# Minibinder variants against 3-hydroxyacyl-CoA dehydrogenase

The target is 3-hydroxyacyl-CoA dehydrogenase from Actinomycetes.

Target sequence: MTLTNQVATDQPDPAKFFAEICAAYVEVLAGLRRPEQLARWLSDGAYYDVCQRYRRGARQRQLTGTNHRPEIVLRTTKTFLTDKNAYQGVVILQISGAVKAVSVRAELIHERFRITELVLISS

Starting binder sequence: MSEEEKEKKGLKIAEEIFKKKGVKPGNLNVEKMTKAAVLAIDLLDEEGFSPDEIVFFVEIILDKVENQ

All structures and binding outcomes here are computed, and none is measured.

## Helix 3 and the binder's tail

The first mutant carries P51V, at the start of binder helix 3, where the proline only grazes target Arg75, Gln94, Gly97 and Val99. The predicted verdict on P51V is that binding worsens, so the starting design remains the current lead. Valine rests against target Gln94 and Val99, and helix 2 gains contacts, but binder Ile54 loses its contact with target Val99. Proline may shape the start of the helix so that Ile54 can reach the target.

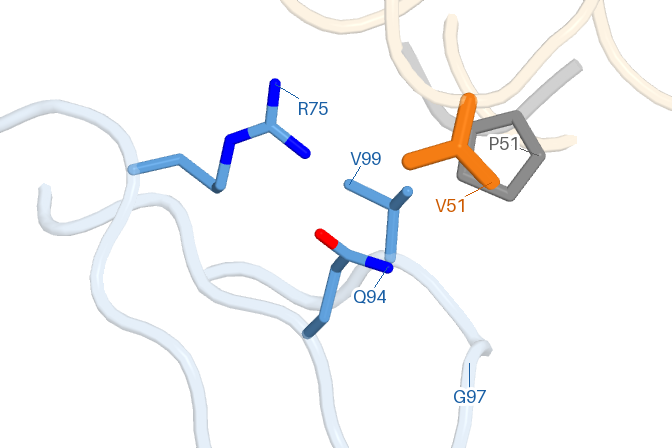
P51V is shown with target Arg75, Gln94, Gly97 and Val99, with the old side chain gray, the new one orange and target residues blue. Each close-up shows one of several predicted models, with close polar atoms joined by dashes; the text counts only contacts that most of the models share.

N67K alters an asparagine in the binder's tail that has no lasting contact with the target. Against the current lead, the N67K mutant roughly ties on predicted affinity and is not kept. Lysine finds no steady partner either, which probably explains why the added charge matters little.

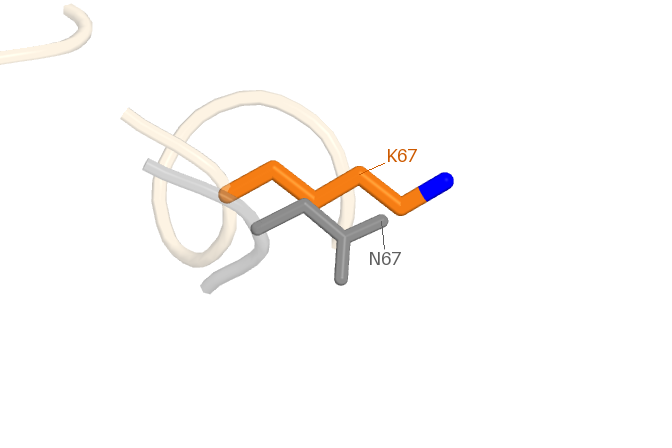
N67K is shown with no target residue near enough to draw.

E59Q removes the charge from a helix 3 glutamate that lies against target Thr76 and hydrogen bonds to it. Adding E59Q should leave binding about the same, and the glutamate stays. Glutamine still touches Thr76 but lacks the hydrogen bond, suggesting that this design can do without it.

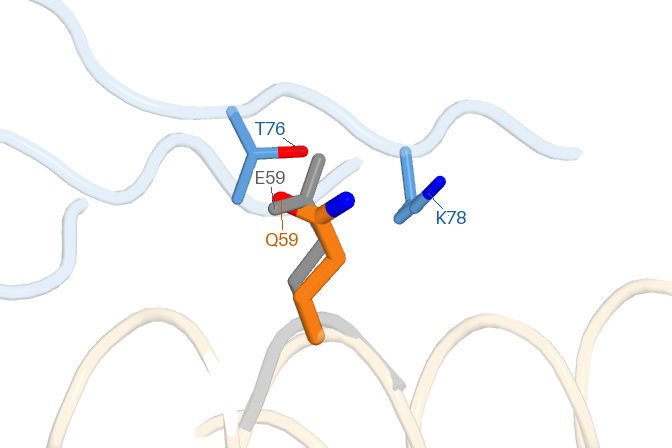
E59Q is shown beside target Thr76 and Lys78.

I54K replaces a helix 3 isoleucine that rests on target Val99. The substitution is predicted to reduce affinity sharply and is dropped. No reliable bound arrangement emerges, so the new contacts are unknown. A likely cause is the cost of putting a charged group, which favors water, against a nonpolar patch.

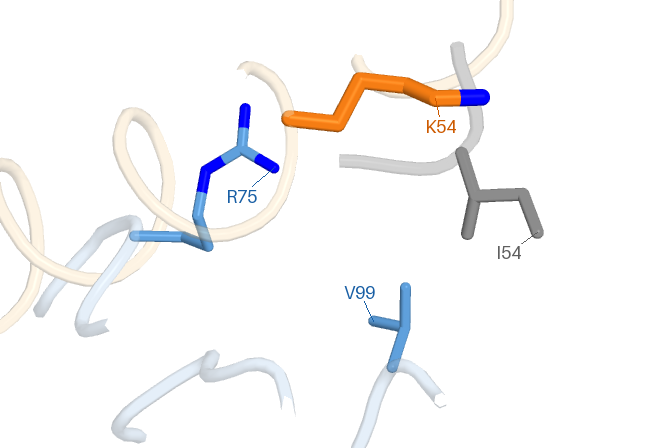
The I54K mutant is laid onto the earlier design's pose, with target Arg75 and Val99.

Farther along helix 3, L62N changes a leucine that leans on target Lys78. In summary, L62N is a large predicted setback and is not kept. The mutant cannot be placed on the target with confidence. Asparagine is smaller and polar, and probably cannot replace leucine's nonpolar contact with the hydrocarbon stem of the lysine.

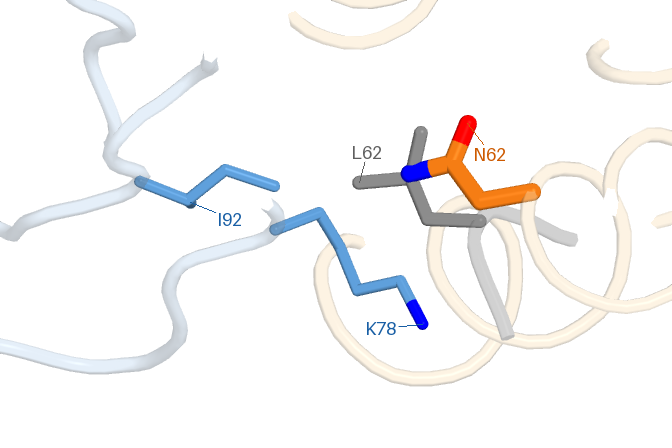
L62N is shown with target Lys78 and Ile92.

## Helices 2 and 3 across the target's strands

E31Q neutralizes a helix 2 glutamate that only brushes target Gln88 and Arg105. The mutant is classed as affinity-preserving in the predictions, and the current lead stands. Glutamine makes no persistent target contact, consistent with a peripheral position that contributes little.

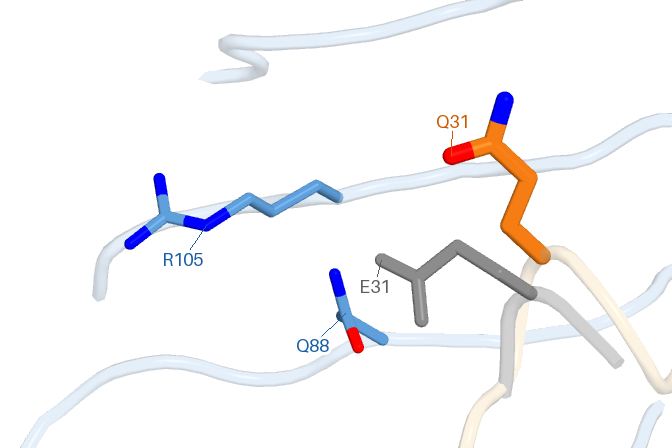
E31Q is shown near target Gln88 and Arg105.

P51Q returns to the helix 3 proline that lightly touches target Arg75, Gln94, Gly97 and Val99. The computed verdict is weaker binding, so proline stays. Glutamine contacts target Val99 and hydrogen bonds to its backbone, but the binder shifts and its Ile54 again parts from Val99. Both replacements of proline share this loss, suggesting that new contacts at position 51 do not pay for displacing Ile54.

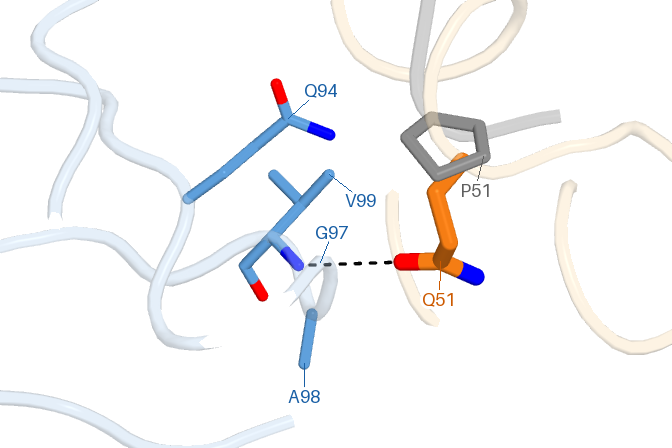
P51Q is shown with target Gln94, Gly97, Ala98 and Val99.

V55W enlarges a helix 3 valine that sits against target Arg75 and Val99. Against the current lead, this mutant loses heavily on predicted affinity and is set aside. It yields no trustworthy pose. The indole ring is probably too large for the space that valine fills between the helix and the target's strands.

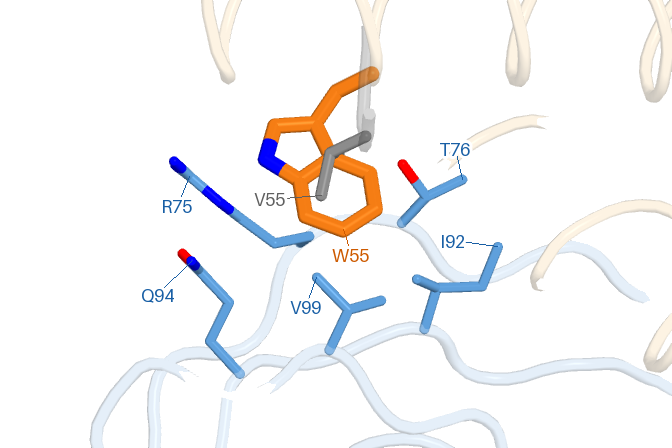
V55W is shown among target Arg75, Thr76, Ile92, Gln94 and Val99.

I41S shortens an isoleucine that reaches target Val99 from helix 2. Adding I41S should make binding tighter, and this mutant becomes the current lead. Serine keeps the Val99 contact, while binder Thr34 gains target Ala101 and Val102, and binder Val38 also reaches Ala101. The smaller side chain may let helix 2 settle closer to this strand.

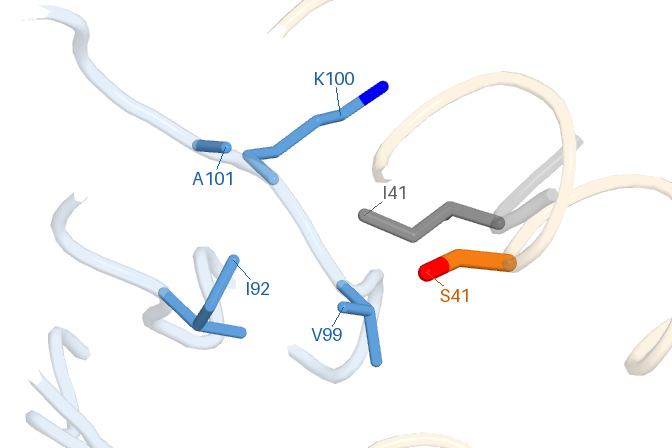
I41S is shown with target Ile92, Val99, Lys100 and Ala101.

On the I41S background, E31W replaces binder Glu31, which now lies near the like charge of target Glu117. The substitution is predicted to be about neutral for affinity and is not carried forward. Tryptophan lies against target Val119 and Ile121, and binder Val30 gains a contact with target Phe80. Since glutamine also changes little here, neither charge nor added contact appears to count for much at this position.

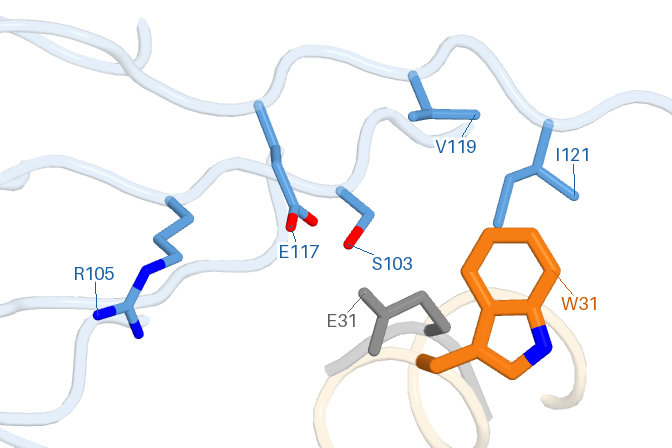
E31W is shown with target Ser103, Arg105, Glu117, Val119 and Ile121.

E66S changes the glutamate at the end of helix 3, which touches target Phe80. The result is a predicted improvement, making I41S/E66S the current lead. Serine touches the same ring, so the contacts alone do not explain the gain. One possibility is that a small, neutral side chain is easier than a carboxylate to shield from water beside an aromatic surface.

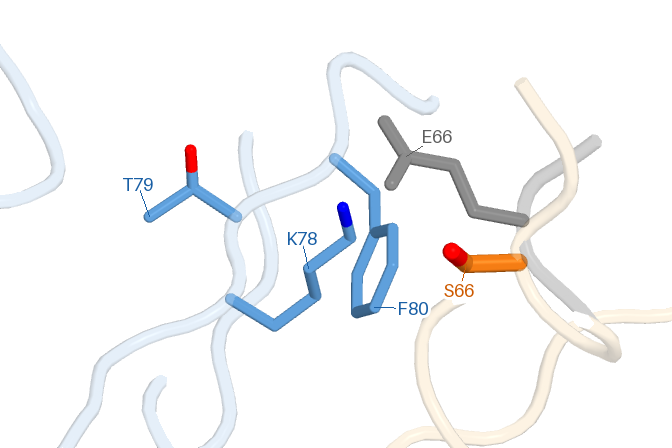
E66S is shown beside target Lys78, Thr79 and Phe80.

T34V swaps a hydroxyl for a methyl group in helix 2, where threonine meets target Ala101, Val102, Ser103 and Ile121. The predictions mark this mutant as strongly affinity-lowering, and threonine is retained. Valine trades target Val102 for Val90 and keeps the other contacts. Nearby, binder Val30 gains target Phe80 and Val90, but loses target Gly89, Arg105 and its backbone hydrogen bond to target Gln88. Because threonine and valine are similar in shape, the hydroxyl may help position this part of the helix, although no hydrogen bond from it to the target is seen.

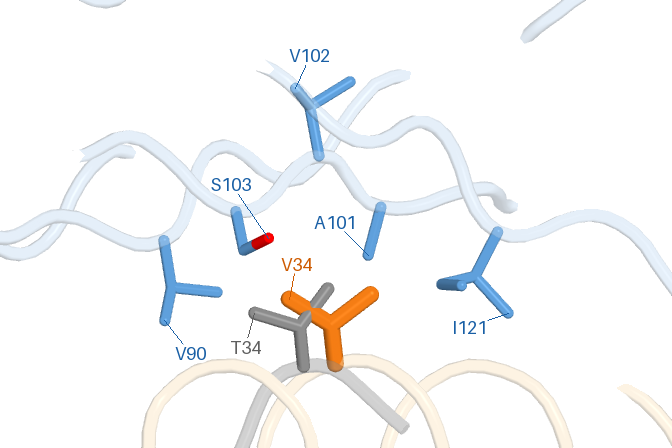
T34V is shown with target Val90, Ala101, Val102, Ser103 and Ile121.

E59Q is now applied to I41S/E66S, in which binder Glu59 still touches and hydrogen bonds to target Thr76. The predicted verdict is much weaker binding, and the edit is dropped. The binder adopts a different pose in which Gln59 has no stable partner. The same edit is neutral in the starting design, so the need for glutamate seems to depend on the rest of the binder. The comparison does not show whether I41S, E66S or both account for the difference.

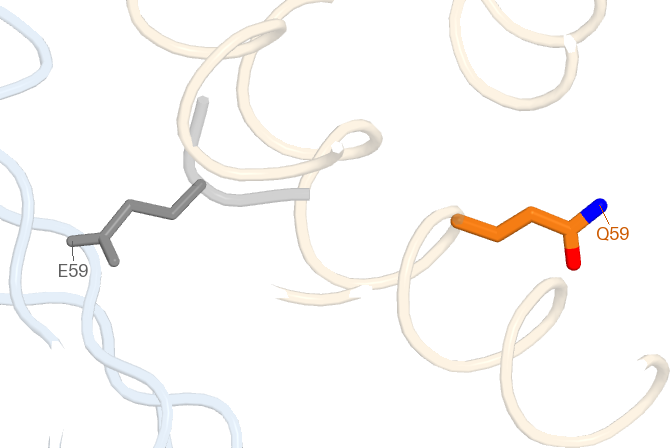
E59Q is shown with the old binder laid onto the new pose and no target residue close enough to draw.

V55Q puts a polar amide in place of the helix 3 valine, which touches target Arg75 in the current lead. Against that design, the mutant loses by a wide margin on predicted affinity and is not kept. The pose changes, and glutamine has no steady hold on the target. Together with V55W, this suggests that the site needs a compact, nonpolar side chain.

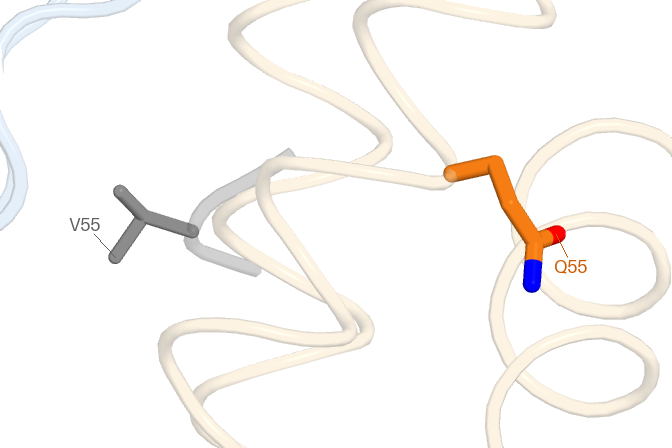
V55Q is shown with the old binder overlaid on the new pose and no target residue within drawing range.

V38A trims a helix 2 valine that contacts target Ala101, Ile121 and Ser122. Adding V38A is expected to tighten binding, and V38A/I41S/E66S becomes the current lead. Alanine retains only Ile121. Binder Val30 gains target Phe80 but gives up target Ser103, Arg105 and its backbone hydrogen bond to target Gln88. These contacts do not readily explain the gain, though less bulk may again help seat helix 2. T34V loses the same hydrogen bond, so that bond alone is unlikely to decide either outcome.

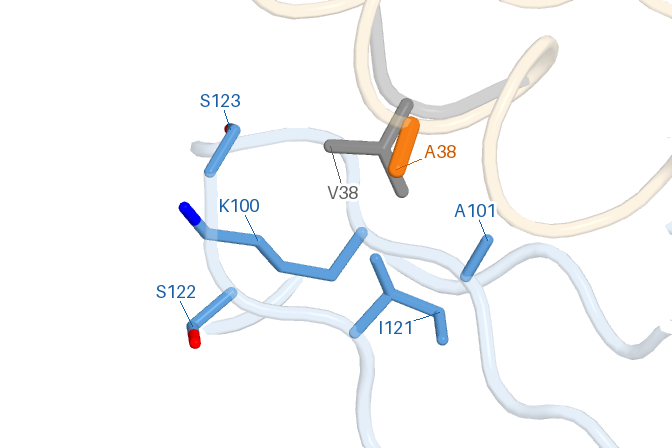
V38A is shown with target Lys100, Ala101, Ile121, Ser122 and Ser123.

D52K reverses the charge of a helix 3 aspartate that forms a salt bridge with target Arg75. The substitution greatly reduces modelled affinity, and aspartate stays. The binder takes a different pose, with no lasting target contact for Lys52. Losing the bridge and bringing a positive charge toward the arginine probably both disfavor the original arrangement.

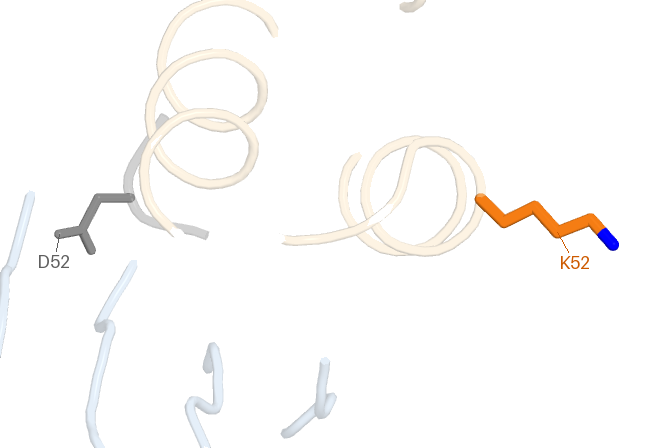
D52K is shown with the old binder laid onto the new pose and no target residue near enough to appear.

## The whole interface

The best design overall is V38A/I41S/E66S. It ranks far above the start in predicted binding, and its interface is modelled with confidence.

Final binder sequence: MSEEEKEKKGLKIAEEIFKKKGVKPGNLNVEKMTKAAALASDLLDEEGFSPDEIVFFVEIILDKVSNQ

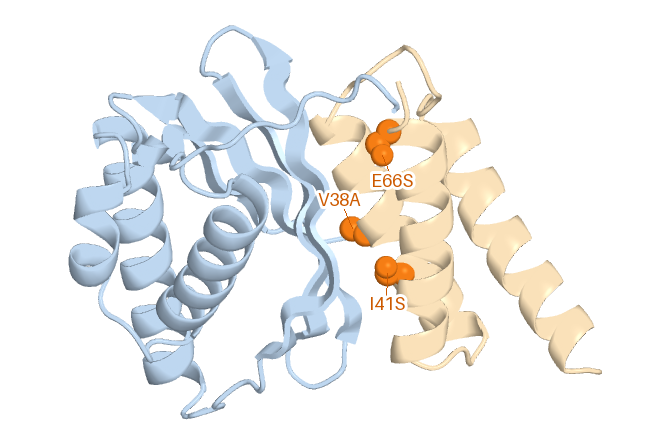
The final complex is shown with the target pale blue, the binder pale orange and the side chains changed by V38A/I41S/E66S as orange spheres.

The predictions favor a binder that lays two helices across the target's strands. On helix 2, they prefer small side chains at positions 38 and 41: alanine facing target Ile121 and serine facing target Val99. Binder Thr34 spans target Val90, Ala101, Val102, Ser103 and Ile121, and even the similarly shaped valine is a poor substitute. Target Phe80 is met by nonpolar binder Leu28, Val30 and Met33, and by position 66, where serine is favored over glutamate.

On helix 3, the predictions favor keeping Pro51 and the aliphatic side chains: Ile54 against target Val99, compact Val55 against target Arg75 and Val99, and Leu62, which now meets target Ile92. Acidic binder residues supply the polar links, with Asp52 paired to target Arg75 and Glu59 hydrogen bonded to target Thr76. Binder Asp63 also bridges to target Lys78, and binder Asp42 hydrogen bonds to target Ser123, but neither is tested by an edit. Binder positions 31 and 67 tolerate the edits tried, although these precede the salt bridge between Glu31 and target Arg105 in the final design.

The predictions argue against polar or charged replacements at binder positions 54, 55 and 62, bulk at 55, a positive charge at 52, and neutralizing Glu59 once both serines are in place. They also caution against judging an edit by the contacts it adds, since every predicted gain in this series comes from a smaller side chain.